# Minibinder mutations against a bacterial Fe2+/Zn2+ uptake regulation protein

Target, the bacterial Fe2+/Zn2+ uptake regulation protein: MDTPTDRLAAMVARLRERGHRLSPQRLEIMRELVASPDHPTAEALHRRLLPRFPDLSLATVYKAIAVLKACGEILELQFSDRDNRYDAARPTPHPHCICQACGAIADPPAPGVEALAQALAEATGYAITSHRLDFYGLCPACRRDREK

Starting minibinder: DDDDFVEAFEEVFDDLSDLKDEFRNKKFGDEEQREFDEEFDELFDEAIELYAAYEAFDFKDDGKVTKEDKERIKKYNKELFKIFSRLMKLLKKV

Here is the predicted structure of the unmutated complex.
Amino acid sequence: MDTPTDRLAAMVARLRERGHRLSPQRLEIMRELVASPDHPTAEALHRRLLPRFPDLSLATVYKAIAVLKACGEILELQFSDRDNRYDAARPTPHPHCICQACGAIADPPAPGVEALAQALAEATGYAITSHRLDFYGLCPACRRDREK
Amino acid sequence: DDDDFVEAFEEVFDDLSDLKDEFRNKKFGDEEQREFDEEFDELFDEAIELYAAYEAFDFKDDGKVTKEDKERIKKYNKELFKIFSRLMKLLKKV
Repeated sequence: MDTPTDRLAAMVARLRERGHRLSPQRLEIMRELVASPDHPTAEALHRRLLPRFPDLSLATVYKAIAVLKACGEILELQFSDRDNRYDAARPTPHPHCICQACGAIADPPAPGVEALAQALAEATGYAITSHRLDFYGLCPACRRDREK
Repeated sequence: DDDDFVEAFEEVFDDLSDLKDEFRNKKFGDEEQREFDEEFDELFDEAIELYAAYEAFDFKDDGKVTKEDKERIKKYNKELFKIFSRLMKLLKKV
């Protein structure tokens, strides 16, 4: 598992390789994304950066997200009735648990997902390149609240 | 000139981002809100993909814009304007 600093350096290198702009504001957006384990929305990311960058536009945040998504450097999480969420720390597909009450997202340990993909590739002859595996329920905090 | 096309693209995308923020602040009935949210999100995702393609295309710092580059920039502007027009129409239904 790469550290946040190692992840940021890799993201910067990939954007440079593909000729993308690396303005100071974009770098801070990328840094905040990598350091955000809670899978923020674009709006939440923008809100977190405004105290340090009062002139930061939401458009600048979306431009950064668009470039990172196209470079494979963030994972976009699309859930019904909610804004997209983003994960730069682990930009490749992996399972998520989503709390239906509060929207919290967890990254579960998921042994066996790679083995399942391999077995399906063998059974179908597909070269499997991606997957989507989401579990919905109640996070521990919301479960405790429901018991009250 | 060729820089004008690039500036136009950036300005329209900035306006789209502002529209998303404005749209999020509008209130509908629950059923109407869901319908508009879905259509708006689809169109905005198209704009996001278009922006990434636009930025990847031409940001070498050599200063020359080829005939093919000019045609591609014009195509990007045309597609972005279509998205903008559809989003403006959607917003006016509110």

All structures and effects described here are model predictions, untested by experiment.

Candidate 1. Glu55Asp, compared with the starting design, is predicted to enhance affinity. In binder helix 2, Glu55 hydrogen-bonds to and rests against target His20, and forms salt bridges with target Arg21 and Arg26. Asp55 keeps the His20 hydrogen bond and the Arg26 bridge and now meets target Val67, while binder Tyr51 gains contact with target Ala66. The shorter acid may let the helix settle closer while still pairing with this basic patch. This becomes the current lead.

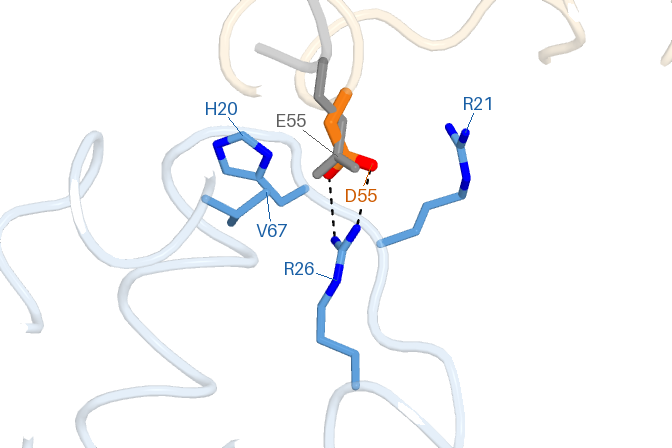
Glu55Asp, with the old side chain in gray, the new one in orange, and target His20, Arg21, Arg26 and Val67 in blue. The close-ups each come from a single predicted structure, whose polar contacts are dashed; only those that persist from model to model count as bonds in the text.

Candidate 2. Phe13Tyr is evaluated for its effect on binding, and the prediction is strongly unfavorable. Phe13, in binder helix 1, lies against target Tyr62 and Lys63. The variant cannot be placed reliably on the target, perhaps because the added hydroxyl finds neither room nor a partner.

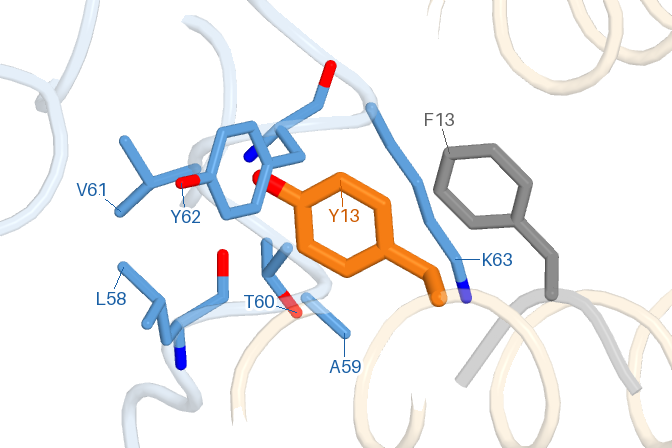
Phe13Tyr laid onto the earlier pose, with target Leu58 through Lys63.

Candidate 3. The mutation is Arg24Gly, and the computed verdict is strongly destabilizing for binding. Arg24, in binder helix 1, forms salt bridges with target Glu43 and Asp83. With glycine, no dependable complex emerges. Removing the positive charge beside these acids is a likely cause, and glycine may also loosen the helix.

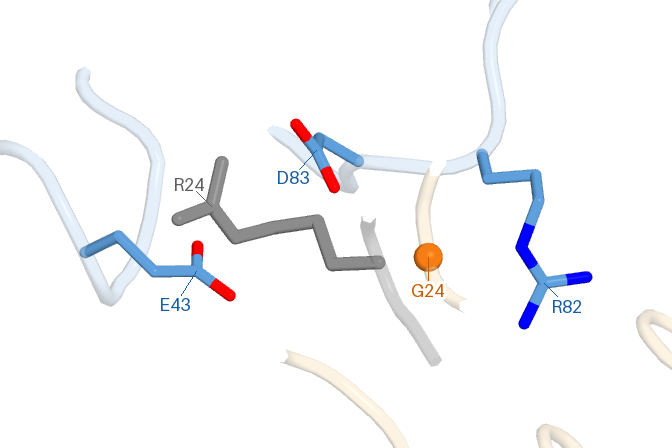
Arg24Gly laid onto the earlier pose, with target Glu43, Arg82 and Asp83.

Candidate 4. For the Ser17Met variant, predicted affinity improves. Ser17, in binder helix 1, touches only target Ala59, whereas methionine also reaches target Tyr62. Its long nonpolar side chain plausibly covers that ring better. Binder Phe13 gives up its own contact with the ring, and binder Asp21 loses both a contact with target Leu58 and a like-charge approach to target Glu43. The current lead now carries Ser17Met/Glu55Asp.

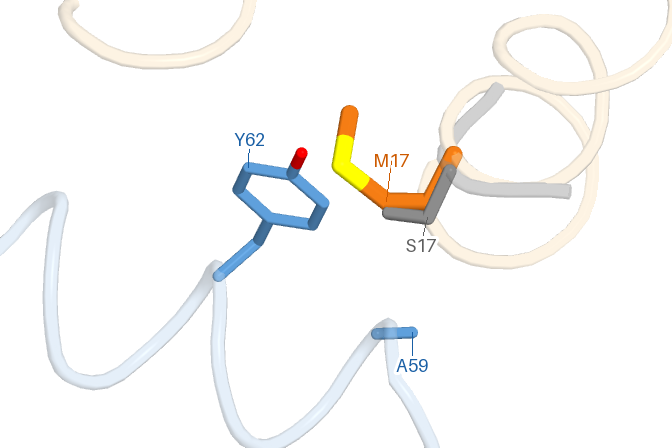
Ser17Met, with target Ala59 and Tyr62.

Candidate 5. For Ala52Val, the predicted outcome is a large loss of affinity. Ala52, in binder helix 2, sits against target Ala66, and valine adds target Ala70. Binder Tyr51 gains a hydrogen bond to target Arg26 and binder Phe59 meets target Arg21, but binder Asp14 and Phe44 stop packing against target Ala59 and Tyr62, respectively. The branched side chain may act as a wedge where the helices need to lie close.

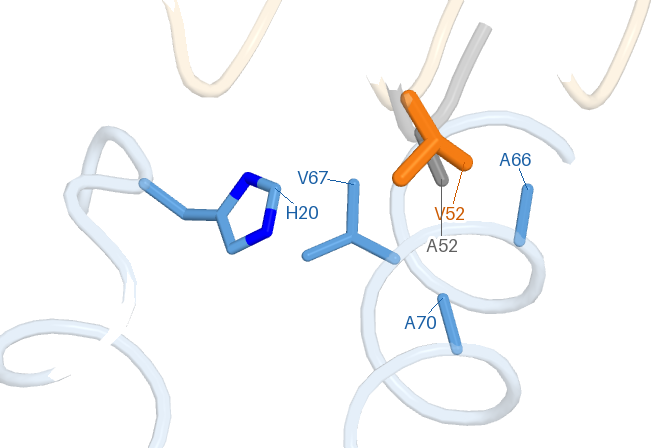
Ala52Val, with target His20, Ala66, Val67 and Ala70.

Candidate 6. For the Tyr51Phe variant, binding is expected to deteriorate sharply. Tyr51, in binder helix 2, rests on target Lys63 and Ala66, and phenylalanine keeps only Lys63. The tyrosine hydrogen-bonds to target Arg21 in the starting design, so its hydroxyl may matter near that basic patch, although the current lead shows no steady bond there.

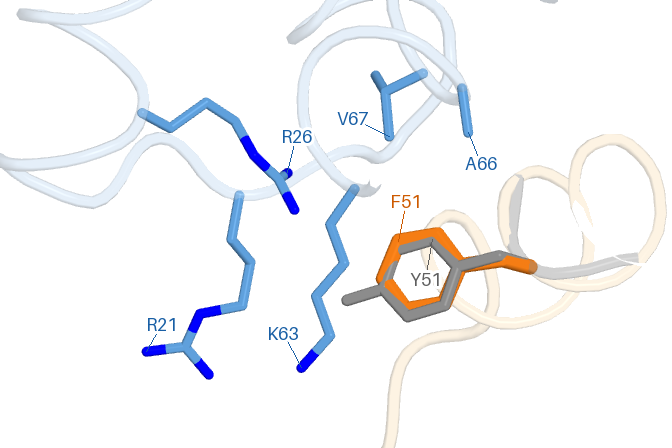
Tyr51Phe, with target Arg21, Arg26, Lys63, Ala66 and Val67.

Candidate 7. Glu10Asp/Ala52Val/Phe59Ser, compared with the current lead, is predicted to reduce affinity greatly. In binder helix 1, Asp10 retains the glutamate's salt bridge to target Lys63. Val52 extends the alanine's contact with target Ala66 to Val67 and Ala70. Ser59, in a binder loop, grazes target Gly19, where Phe59 has no stable contact. The pose shifts, and binder Asp14 loses target Ala59 and Lys63. Ala52Val is harmful alone and could explain the result, leaving the other two mutations unresolved.

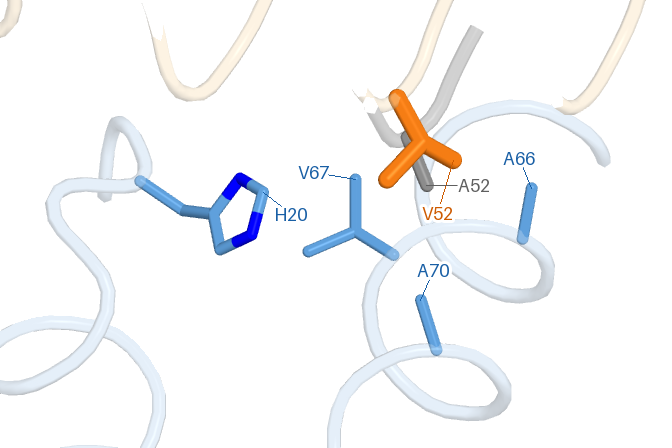
Ala52Val, with target His20, Ala66, Val67 and Ala70.

Candidate 8. Asp61Asn is evaluated for its effect on binding, and the computed call is about neutral. Neither residue at this binder loop position makes lasting contact with the target, which probably explains why the charge matters little. The current lead keeps Asp61.

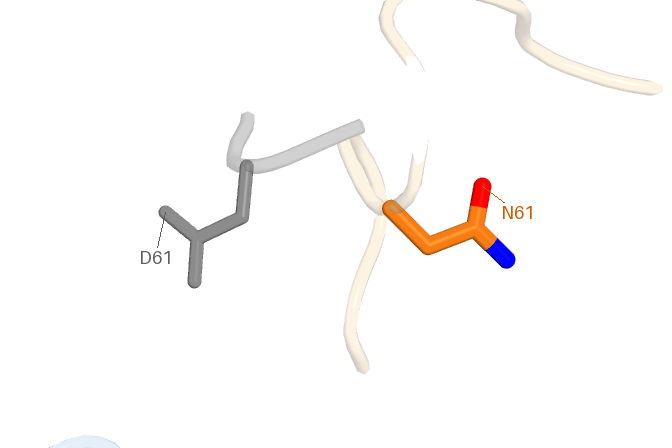
Asp61Asn, with the old binder laid onto the new pose and no target residue near enough to draw.

Candidate 9. The change is Asp14Tyr, and the modelled verdict is severely destabilizing for binding. Asp14, in binder helix 1, touches target Ala59 and pairs with target Lys63. The variant has no trustworthy placement. Tyrosine cannot supply the salt bridge, and its ring may be too bulky so near the target helix.

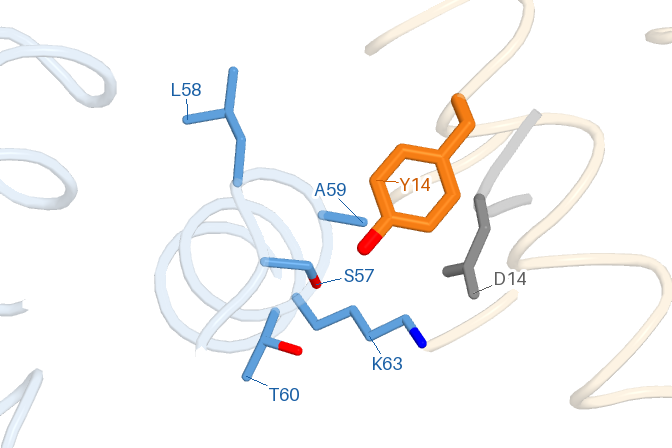
Asp14Tyr laid onto the earlier pose, with target Ser57, Leu58, Ala59, Thr60 and Lys63.

Candidate 10. For the Arg24Lys variant, predicted affinity holds roughly steady. Lysine reproduces the arginine's salt bridges to target Glu43 and Asp83. Set beside the glycine result, this suggests that a long, positive side chain is what counts. The current lead is unchanged.

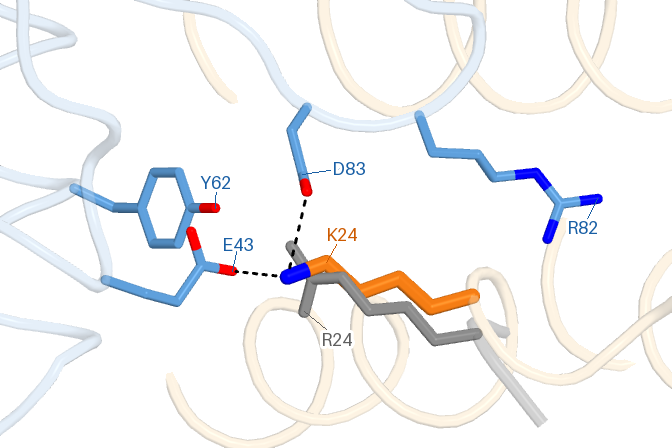
Arg24Lys, with target Glu43, Tyr62, Arg82 and Asp83.

Candidate 11. For Glu10Met, the prediction is a major loss of affinity. Binder Glu10 forms a salt bridge with target Lys63, and with methionine the model finds no convincing bound arrangement. A neutral side chain presumably leaves this positive part of the target less well compensated.

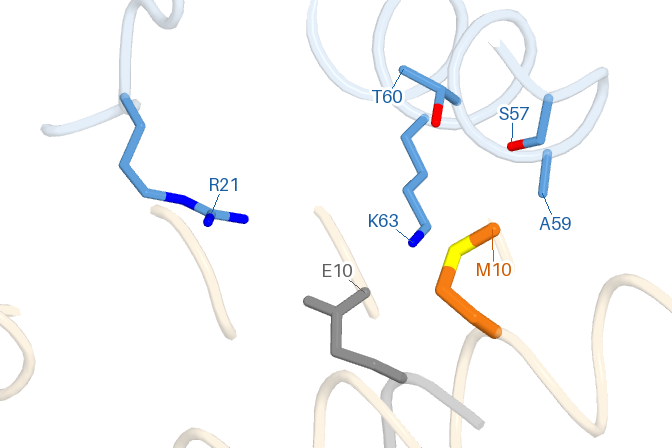
Glu10Met laid onto the earlier pose, with target Arg21, Ser57, Ala59, Thr60 and Lys63.

Candidate 12. For the Tyr51Lys variant, modelled binding deteriorates greatly. Binder Tyr51 lies against target Lys63 and Ala66, while the variant's position on the target is uncertain. Lysine lacks both the ring and its hydroxyl, and may also be repelled by target Arg21, Arg26 and Lys63.

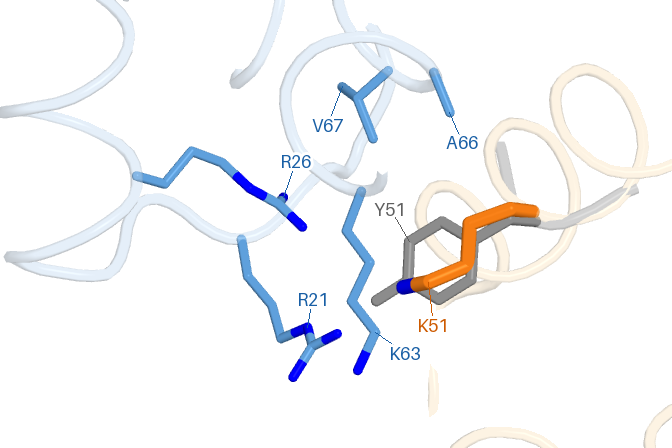
Tyr51Lys laid onto the earlier pose, with target Arg21, Arg26, Lys63, Ala66 and Val67.

Candidate 13. Phe44Leu, compared with the current lead, is predicted to reduce affinity sharply. Phe44, in binder helix 2, packs against target Tyr62, which leucine only brushes. Binder helix 1 also rearranges its contacts: Phe13 trades target Lys63 for Ala59 and Tyr62, binder Phe9 picks up that lysine, and binder Asp14 loses its packing and salt bridge. The larger aromatic side chain appears to help seat the whole binder.

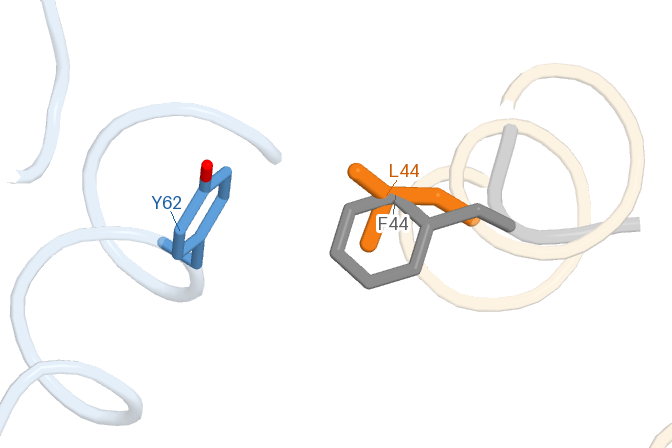
Phe44Leu, with target Tyr62.

Candidate 14. Arg24Lys/Asp41Gln/Ala56Leu is evaluated for its effect on binding, and the prediction is favorable. Lys24 keeps the bridges to target Glu43 and Asp83 and also packs against the latter. In binder helix 2, Gln41 lightly touches target Gln78 and Asn84, where Asp41 has no regular partner. Leu56, in the same helix, rests on target Gly19 and His20, which alanine only skims. Binder Asp37 gains contact with target Arg82, and binder Asp55 hydrogen-bonds to the backbone of target Arg21, although binder Asp21 again nears target Glu43. Since Arg24Lys is about neutral alone, fuller packing by leucine or the loss of an acid at position 41 may contribute, but neither is isolated. All three mutations enter the current lead.

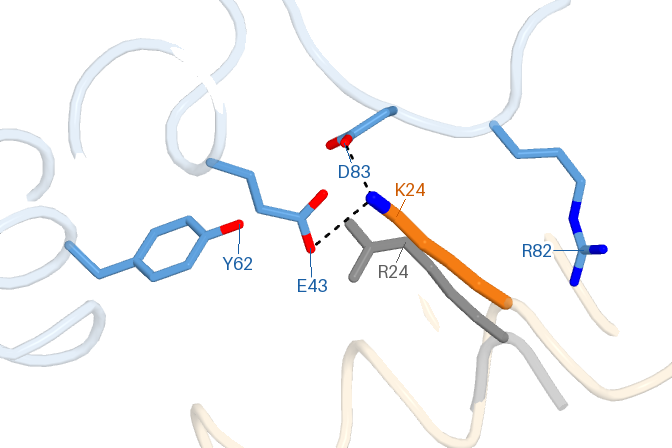
Arg24Lys, with target Glu43, Tyr62, Arg82 and Asp83.

Candidate 15. The mutation is Tyr51Phe, now on the updated lead, and the computed verdict is strongly destabilizing for binding. Here binder Tyr51 hydrogen-bonds to target Arg21 as well as touching target Lys63 and Ala66. The variant yields no reliable complex. Only the hydroxyl is removed, which again points to a role for that polar group.

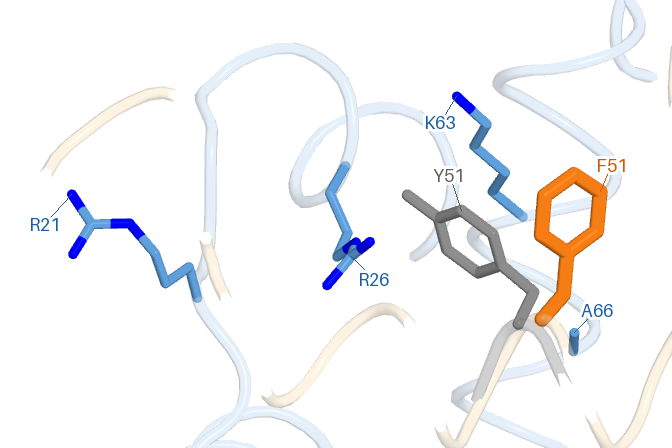
Tyr51Phe, with target Arg21, Arg26, Lys63 and Ala66.

Candidate 16. For the Phe40Tyr/Tyr51Phe/Met88Glu variant, predicted affinity declines steeply. Binder Phe40, in helix 2, and Met88, in helix 3, make no sustained target contact, while Tyr51Phe removes the group that bonds to target Arg21. No well-defined binding mode results. Tyr51Phe alone could account for the decline, so the other two mutations cannot be judged. The current lead stands.

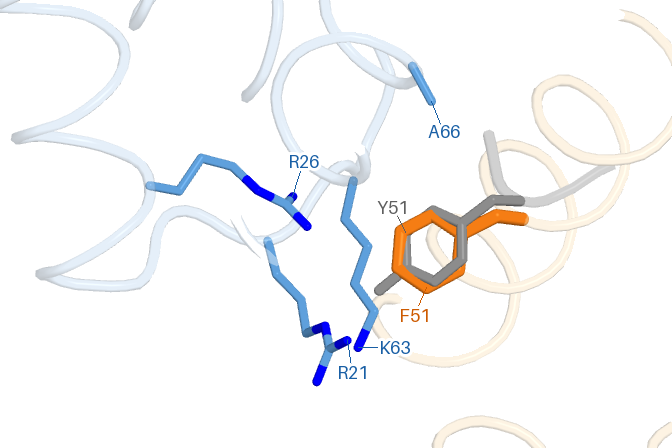
Tyr51Phe, with target Arg21, Arg26, Lys63 and Ala66.

The best design overall is candidate 14, which carries Ser17Met/Arg24Lys/Asp41Gln/Glu55Asp/Ala56Leu. Its interface is modelled with confidence, and it is predicted to bind far better than the starting design.

Final sequence: DDDDFVEAFEEVFDDLMDLKDEFKNKKFGDEEQREFDEEFQELFDEAIELYAAYDLFDFKDDGKVTKEDKERIKKYNKELFKIFSRLMKLLKKV

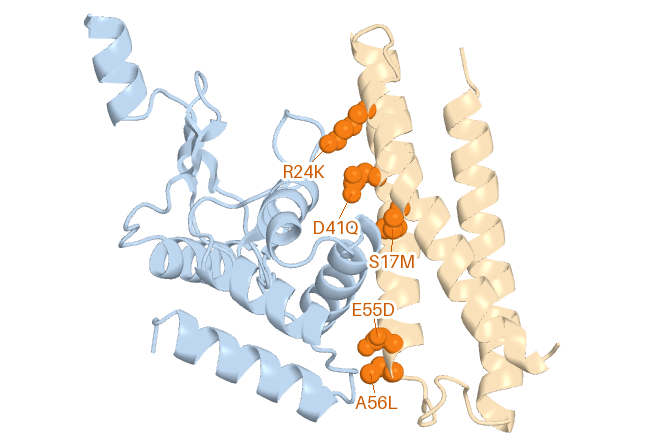
The final complex, with the target in pale blue, the binder in pale orange, and side chains that differ from the start as orange spheres.

The predictions favor a binder that closely covers the target helix bearing Ala59, Tyr62, Lys63 and Ala66. On the binder, that means phenylalanine at positions 13 and 44, a long nonpolar side chain such as methionine at 17, a small residue at 52, and tyrosine at 51, where the ring packs and the hydroxyl can reach target Arg21. Binder Ile48 also lies on this surface, though no candidate varies it.

Around that core, the predictions favor matched charges. Acids at binder positions 10 and 14 face target Lys63, and aspartate is preferred to glutamate at binder position 55, beside target His20, Arg21 and Arg26. Either lysine or arginine serves at binder position 24, opposite target Glu43 and Asp83. Binder Gln41 and Leu56 are supported only as part of a combination.

The changes to avoid in the binder are replacing the charged residues at 10, 14 or 24 with neutral ones, adding a hydroxyl at 13, giving up the tyrosine at 51, shrinking the ring at 44 to leucine, and crowding position 52 with valine.